# Changing an antibody's loops against a nitrate reductase

The target is a nitrate reductase from Alphaproteobacteria, possibly just one domain of it: MKNLFARRAAPGRAAEVKAWVIQHLALTDDDLVTVAELACHEPGCPPVETVVTVHGSDGSRRTWCVHRALADIDEGDVTTALSGD

The starting binder was an antibody Fv: VH: DVQLQESGPSLVKPSQTLSLTCSVTGDSVKLGIWSWIRKFPGNRLEYMGYVLSDGSTFYNPSLKSRISITRDTSKNQYYLDLNSVTTEDTATYYCANLMLGYWGQGTLVTVSA VL: DIVLTQSPATLSVTPGNSVSLSCRASQSIRNNLHWYQQKSHESPRLLIKFATTRESGIPSRFSGSGSGTDFTLSINSVETEDFGMYFCQQSSSSPRTFGGGTKLEIK

Heavy-chain residues are marked H: and light-chain residues L:, numbered sequentially along each chain rather than by an antibody scheme. Target residues have no prefix. All structures and outcomes here are computational predictions, untested by experiment.

The site had two main parts. The heavy chain covered a helical stretch bearing Ala15, Glu16, Ala19, Trp20, Ile22 and Gln23, and reached the following loop at Asp29. The light chain faced an acidic patch, where Asp74, Glu75 and Asp77 surround Gly76. Each mutant was built on the running best and compared with it.

## H:Asp54→Asn + L:Ser92→Asn

Introducing asparagine at H:54 and L:92 was predicted to be harmful. H:Asp54 in CDR-H2 had only grazed Ala15, as L:Ser92 in CDR-L3 had grazed Asp74. The mutant could not be placed confidently on the target, so its new contacts were unknown, and such faint old ones do not explain the loss.

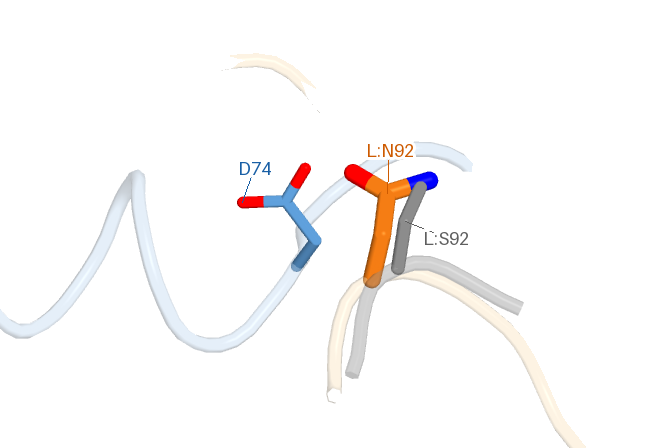
L:Ser92→Asn beside Asp74, with the old side chain in gray, the new one in orange and the target in blue. Here and below, any dashes link polar atoms that lie close in one sampled model; a bond that most other predictions lack is treated as absent in the text.

## H:Leu31→Glu + H:Ser53→His + H:Leu100→Asn

H:Leu31→Glu + H:Ser53→His + H:Leu100→Asn was also predicted to be harmful. H:Leu31 in CDR-H1 had rested against Ile22 and Thr28, H:Ser53 had brushed Ala19 and Ile22, and H:Leu100 in CDR-H3 had leaned on Gln23. No reliable pose emerged. Trading both leucines for polar residues may have cost hydrophobic packing, though the changes cannot be separated. The starting design remained the running best.

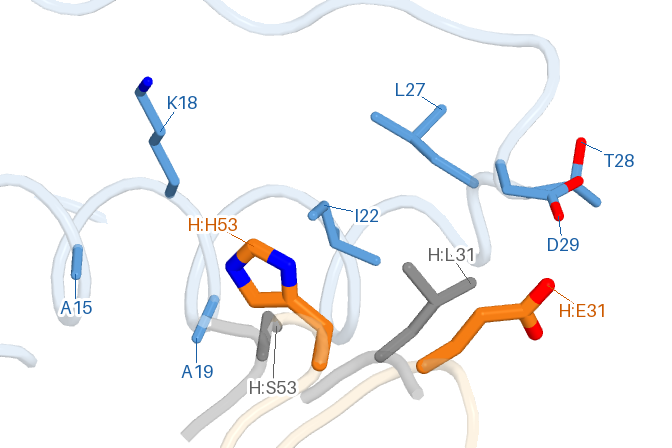
H:Leu31→Glu + H:Ser53→His near Ala19, Ile22, Thr28 and Asp29.

## H:Leu52→Pro + L:Ser92→Thr

The prediction for H:Leu52→Pro + L:Ser92→Thr was a harmful effect. H:Leu52 had covered Ala15 and Glu16, whereas L:Ser92 contributed little. Proline has less reach than leucine and restricts the backbone, so it may have disturbed CDR-H2, but the mutant's placement was too uncertain to tell.

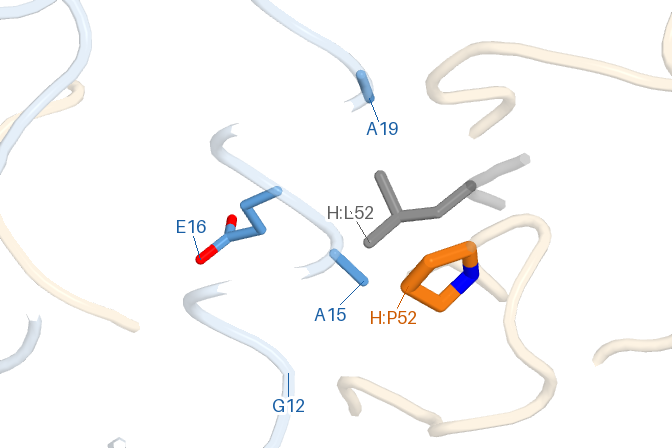
H:Leu52→Pro near Ala15, Glu16 and Ala19.

## H:Ser53→Lys + H:Ser56→Ile

H:Ser53→Lys + H:Ser56→Ile was predicted to be helpful and became the running best. H:Ser56 had made no lasting contact, but isoleucine reached Ala15, whose methyl group suits a nonpolar partner. H:Lys53 only skimmed Ile22, where serine had skimmed Ala19 and Ile22. The added packing is a plausible cause, although neither change was tested alone.

In this design, H:Leu31 also touched Asp29, and the salt bridge from L:Arg96 went to Glu16 rather than Glu75.

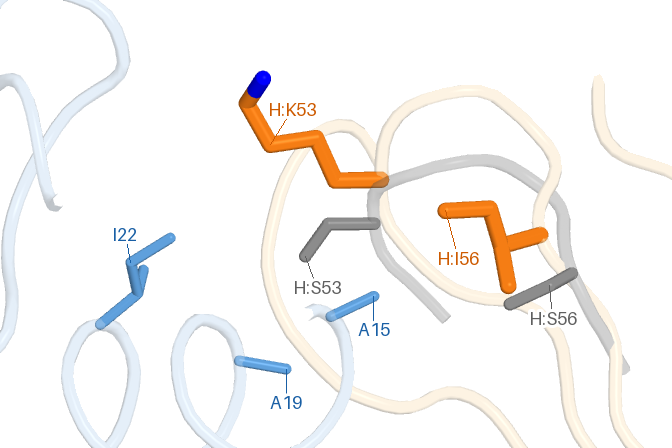
H:Ser53→Lys + H:Ser56→Ile beside Ala15, Ala19 and Ile22.

## H:Leu31→Tyr + L:Arg96→Gln

H:Leu31→Tyr + L:Arg96→Gln came out as very harmful in the prediction. H:Leu31 had nestled against Ile22, Thr28 and Asp29, where a rigid ring may fit poorly. Glutamine in CDR-L3 gave up the salt bridge to Glu16, and may have been too short to offer a hydrogen bond instead. No dependable pose was available to test either idea.

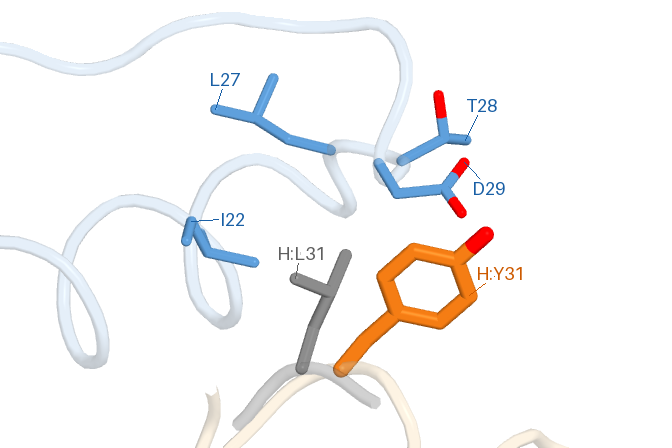
H:Leu31→Tyr near Ile22, Thr28 and Asp29, overlaid on the earlier design's pose.

## H:Met99→Gln + H:Leu100→Lys

Changing CDR-H3 with H:Met99→Gln + H:Leu100→Lys was predicted to be strongly harmful. H:Met99 had lain against Trp20, Gln23 and His24, while H:Leu100 now only grazed Gln23. The mutant's position was unresolved. It is tempting to blame the residue with more contacts, but a paired change cannot establish that, and the new lysine might have unsettled the loop itself.

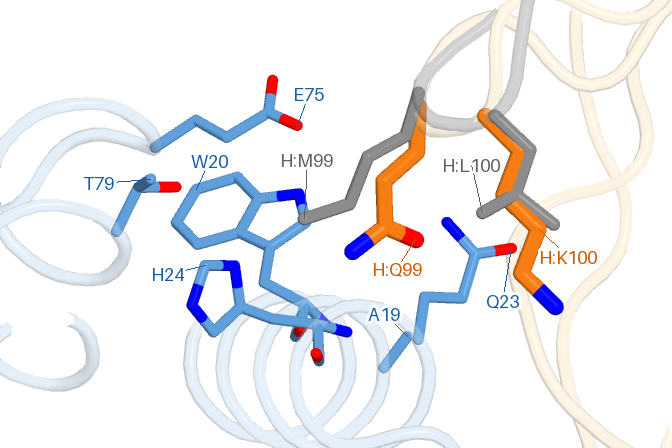
H:Met99→Gln + H:Leu100→Lys near Trp20, Gln23 and His24, overlaid on the earlier design's pose.

## H:Tyr50→Asn + H:Leu100→Thr

A large harmful effect was predicted for H:Tyr50→Asn + H:Leu100→Thr. H:Tyr50 in CDR-H2 had both packed against Glu16 and hydrogen-bonded to it. Asparagine can donate hydrogen bonds too, but probably could not span the same distance. H:Leu100, with its light touch on Gln23, was again replaced, and no convincing complex resulted.

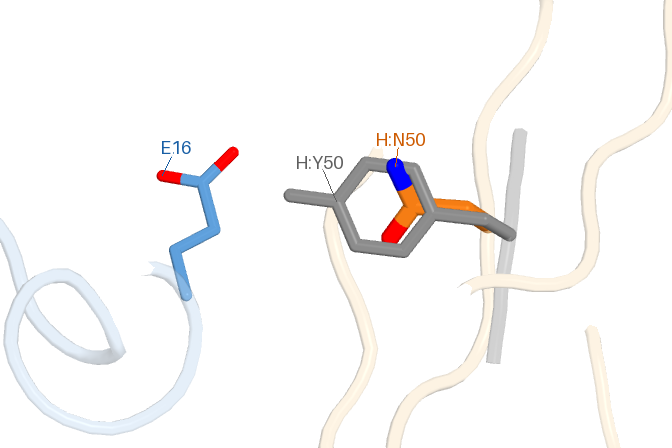
H:Tyr50→Asn beside Glu16.

## H:Leu31→Tyr + L:Phe50→Leu

H:Leu31→Tyr + L:Phe50→Leu was predicted to be very harmful. Besides altering the contact with Ile22, Thr28 and Asp29, it removed the CDR-L2 ring that had spread over Glu75, Gly76 and Thr79. Glycine leaves backbone exposed, which a flat ring may cover better than a branched leucine. With the pose uncertain, either change could have been responsible.

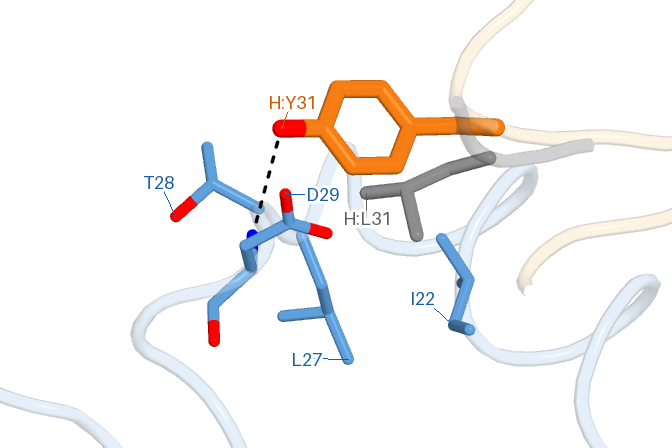
H:Leu31→Tyr among Ile22, Leu27, Thr28 and Asp29.

## H:Leu31→Ala + L:Arg96→Phe

For H:Leu31→Ala + L:Arg96→Phe, the predicted effect was severely harmful. Alanine lacks leucine's reach toward Ile22 and Thr28, and phenylalanine can offer Glu16 neither a charge nor a hydrogen bond. Both contacts may therefore have suffered, though no trustworthy arrangement was found.

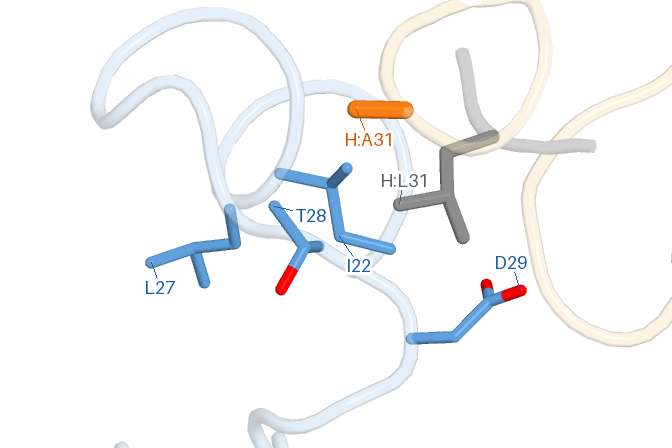
H:Leu31→Ala near Ile22, Thr28 and Asp29.

## H:Leu31→Tyr + H:Ile33→Thr + H:Leu100→Phe

H:Leu31→Tyr + H:Ile33→Thr + H:Leu100→Phe was predicted to be highly harmful and gave no clear pose. H:Ile33 in CDR-H1 had packed against Ala19 and shared a backbone hydrogen bond with Gln23. Threonine keeps the branching but offers less nonpolar surface. The new rings at H:31 and H:100 may also have caused crowding near Ile22 and Gln23.

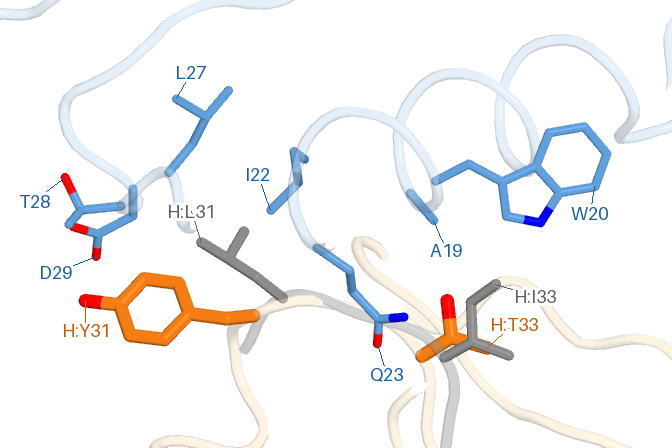
H:Leu31→Tyr + H:Ile33→Thr near Ala19, Ile22 and Gln23, overlaid on the earlier design's pose.

## H:Leu31→Phe + L:Asn31→Trp

Adding rings through H:Leu31→Phe + L:Asn31→Trp was predicted to be very harmful. L:Asn31 in CDR-L1 had just brushed Gly76, and tryptophan needs far more room. The mutant could not be positioned reliably. Charged, small and aromatic replacements for H:Leu31 had now all fared poorly, suggesting that leucine's shape suited its place by Ile22, although other changes always accompanied them.

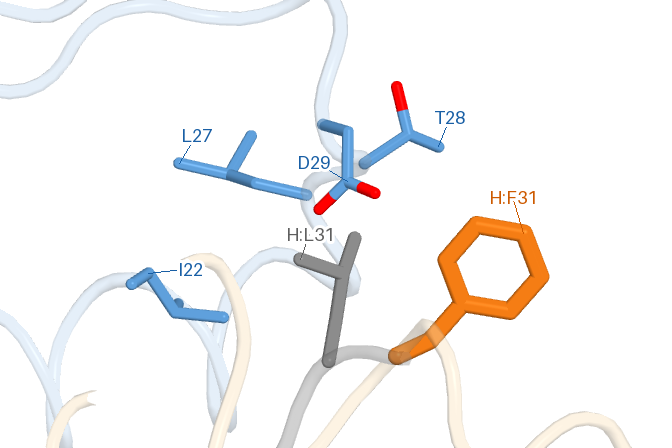
H:Leu31→Phe beside Ile22, Thr28 and Asp29.

## H:Met99→Asn + L:Arg30→Tyr

The prediction marked H:Met99→Asn + L:Arg30→Tyr as strongly harmful. L:Arg30 in CDR-L1 had formed salt bridges with Asp74 and Asp77 and a hydrogen bond to the Asp72 backbone, despite lying against the like-charged Arg68. Tyrosine cannot supply that charge pairing. Asparagine also shortened the side chain facing Trp20, Gln23 and His24. Either loss might explain why no firm pose appeared.

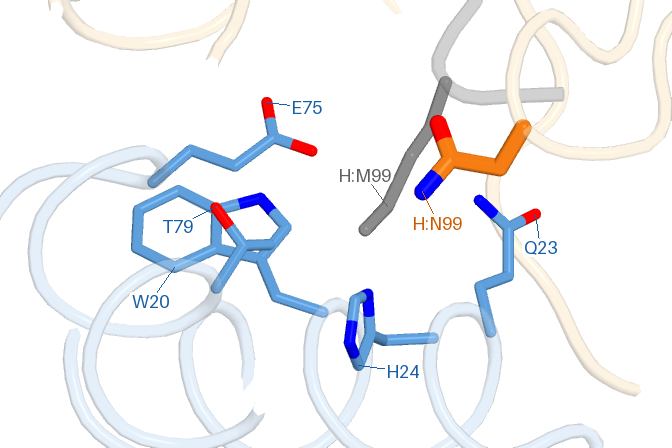
H:Met99→Asn near Trp20, Gln23 and His24.

## H:Ile56→Lys + L:Asn32→Arg

H:Ile56→Lys + L:Asn32→Arg was predicted to be severely harmful, leaving the pose in doubt. A positive charge might seem ideal for the acidic patch, but L:Asn32 in CDR-L1 had already fitted closely, hydrogen-bonding to Asp74 and the Gly76 backbone. Arginine may have been too long for that spot. Lysine also replaced the nonpolar partner of Ala15.

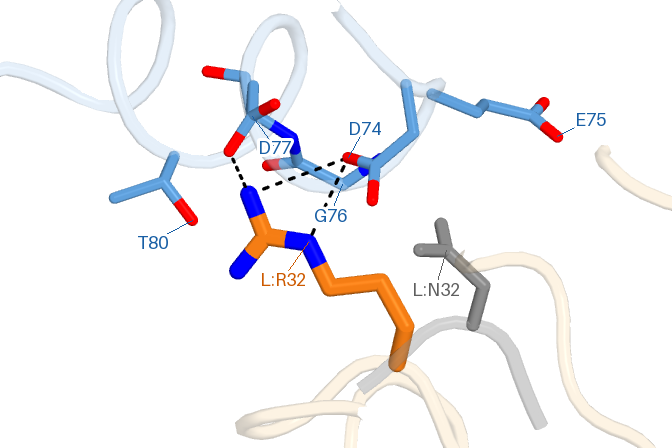
L:Asn32→Arg near Asp74, Glu75, Gly76 and Asp77.

## L:Ser92→His + L:Arg96→Tyr

The CDR-L3 pair L:Ser92→His + L:Arg96→Tyr was predicted to be helpful, and both changes entered the running best. L:Ser92 had had no stable contact, while histidine hydrogen-bonded to Asp74. L:Tyr96 replaced the salt bridge to Glu16 with a hydrogen bond, and H:Leu52 lost its packing against that glutamate.

A positive charge was thus not essential at L:96. A long hydrogen-bond donor may be what matters, since phenylalanine lacks the hydroxyl and glutamine is shorter. Histidine may likewise reach Asp74 better than asparagine or threonine, but neither change can take the credit alone.

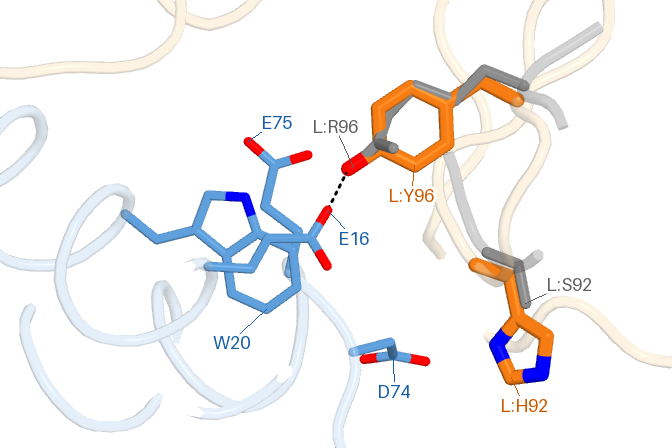
L:Ser92→His + L:Arg96→Tyr with Glu16, Trp20, Asp74 and Glu75.

## H:Gly32→Asp + H:Ile33→Thr + L:Ser94→Asp

A very harmful result was predicted for H:Gly32→Asp + H:Ile33→Thr + L:Ser94→Asp. H:Gly32 in CDR-H1 had lightly touched Ala19, Ile22 and Gln23, H:Ile33 had packed against Ala19 and Trp20, and L:Ser94 had grazed Glu16. No credible pose remained. One aspartate may have buried a charge against a largely nonpolar surface, the other may have repelled Glu16, and threonine may have weakened the packing.

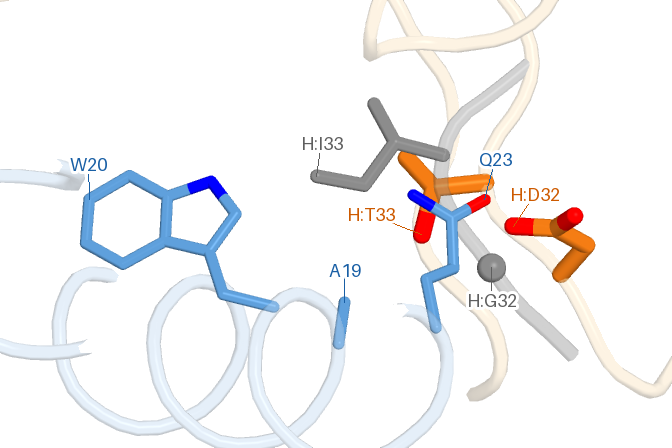
H:Gly32→Asp + H:Ile33→Thr near Ala19, Trp20 and Gln23, overlaid on the earlier design's pose.

## H:Gly32→Val + H:Met99→Gln + L:Ser94→Pro

H:Gly32→Val + H:Met99→Gln + L:Ser94→Pro was predicted to be helpful and became the running best. Valine packed against Ala19, Ile22 and Gln23, which glycine had only brushed, and gained a backbone hydrogen bond with Gln23. H:Gln99 exchanged methionine's packing on Trp20, Gln23 and His24 for a hydrogen bond to Gln23. L:Pro94 grazed Arg13, where serine had grazed Glu16.

Neighbouring contacts shifted too. H:Lys53 took over the salt bridge to Asp29 from H:Lys30, which now rested on Ala26, and H:Leu31 lost its packing with Ile22 and Thr28.

Valine plausibly filled a nonpolar gap, though its contribution was not isolated. H:Met99→Gln had earlier appeared in a very harmful mutant, so that result may have reflected H:Leu100→Lys or the different background.

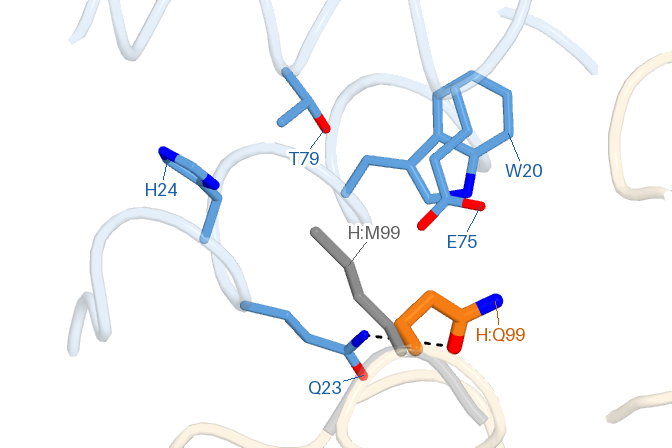
H:Met99→Gln near Trp20, Gln23 and His24.

## The final design

The last mutant was the overall best, predicted to be far better than the start, with moderate confidence in its interface. It carried H:Gly32→Val + H:Ser53→Lys + H:Ser56→Ile + H:Met99→Gln + L:Ser92→His + L:Ser94→Pro + L:Arg96→Tyr.

Its sequence was: VH: DVQLQESGPSLVKPSQTLSLTCSVTGDSVKLVIWSWIRKFPGNRLEYMGYVLKDGITFYNPSLKSRISITRDTSKNQYYLDLNSVTTEDTATYYCANLQLGYWGQGTLVTVSA VL: DIVLTQSPATLSVTPGNSVSLSCRASQSIRNNLHWYQQKSHESPRLLIKFATTRESGIPSRFSGSGSGTDFTLSINSVETEDFGMYFCQQSHSPPYTFGGGTKLEIK

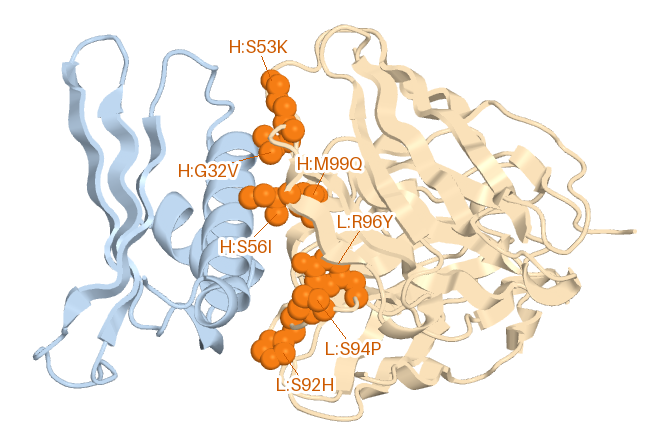
The whole final complex, with the target in pale blue, the binder in pale orange and side chains that differ from the start as orange spheres.

## What this target wants from a binder

Along the helix, the predictions favor aliphatic side chains: H:Val32 against Ala19 and Ile22, H:Ile33 against Ala19, and H:Leu52 against Ala15. The polar residues there take hydrogen bonds, Gln23 from H:Asn97, H:Gln99 and the CDR-H1 backbone, and Glu16 from H:Tyr50 and L:Tyr96. H:Lys53 supplies a positive partner for Asp29.

At the acidic patch, they favor positive charges at L:Arg30, for Asp74 and Asp77, and at framework residue L:Lys49, for Glu75. Compact hydrogen-bond donors at L:Asn32, L:Ser91 and L:His92 serve Asp74 and Glu75, while the L:Phe50 ring covers Gly76 and its neighbours.

They argue against acidic residues at H:32 or L:94, bulky ones at L:31 or L:32, and shorter ones at H:33, H:50 or L:50. H:Leu31 and H:Leu100 also seem best kept, although neither was a main contact in the final design. Because every mutant combined changes, each of these preferences remains an inference.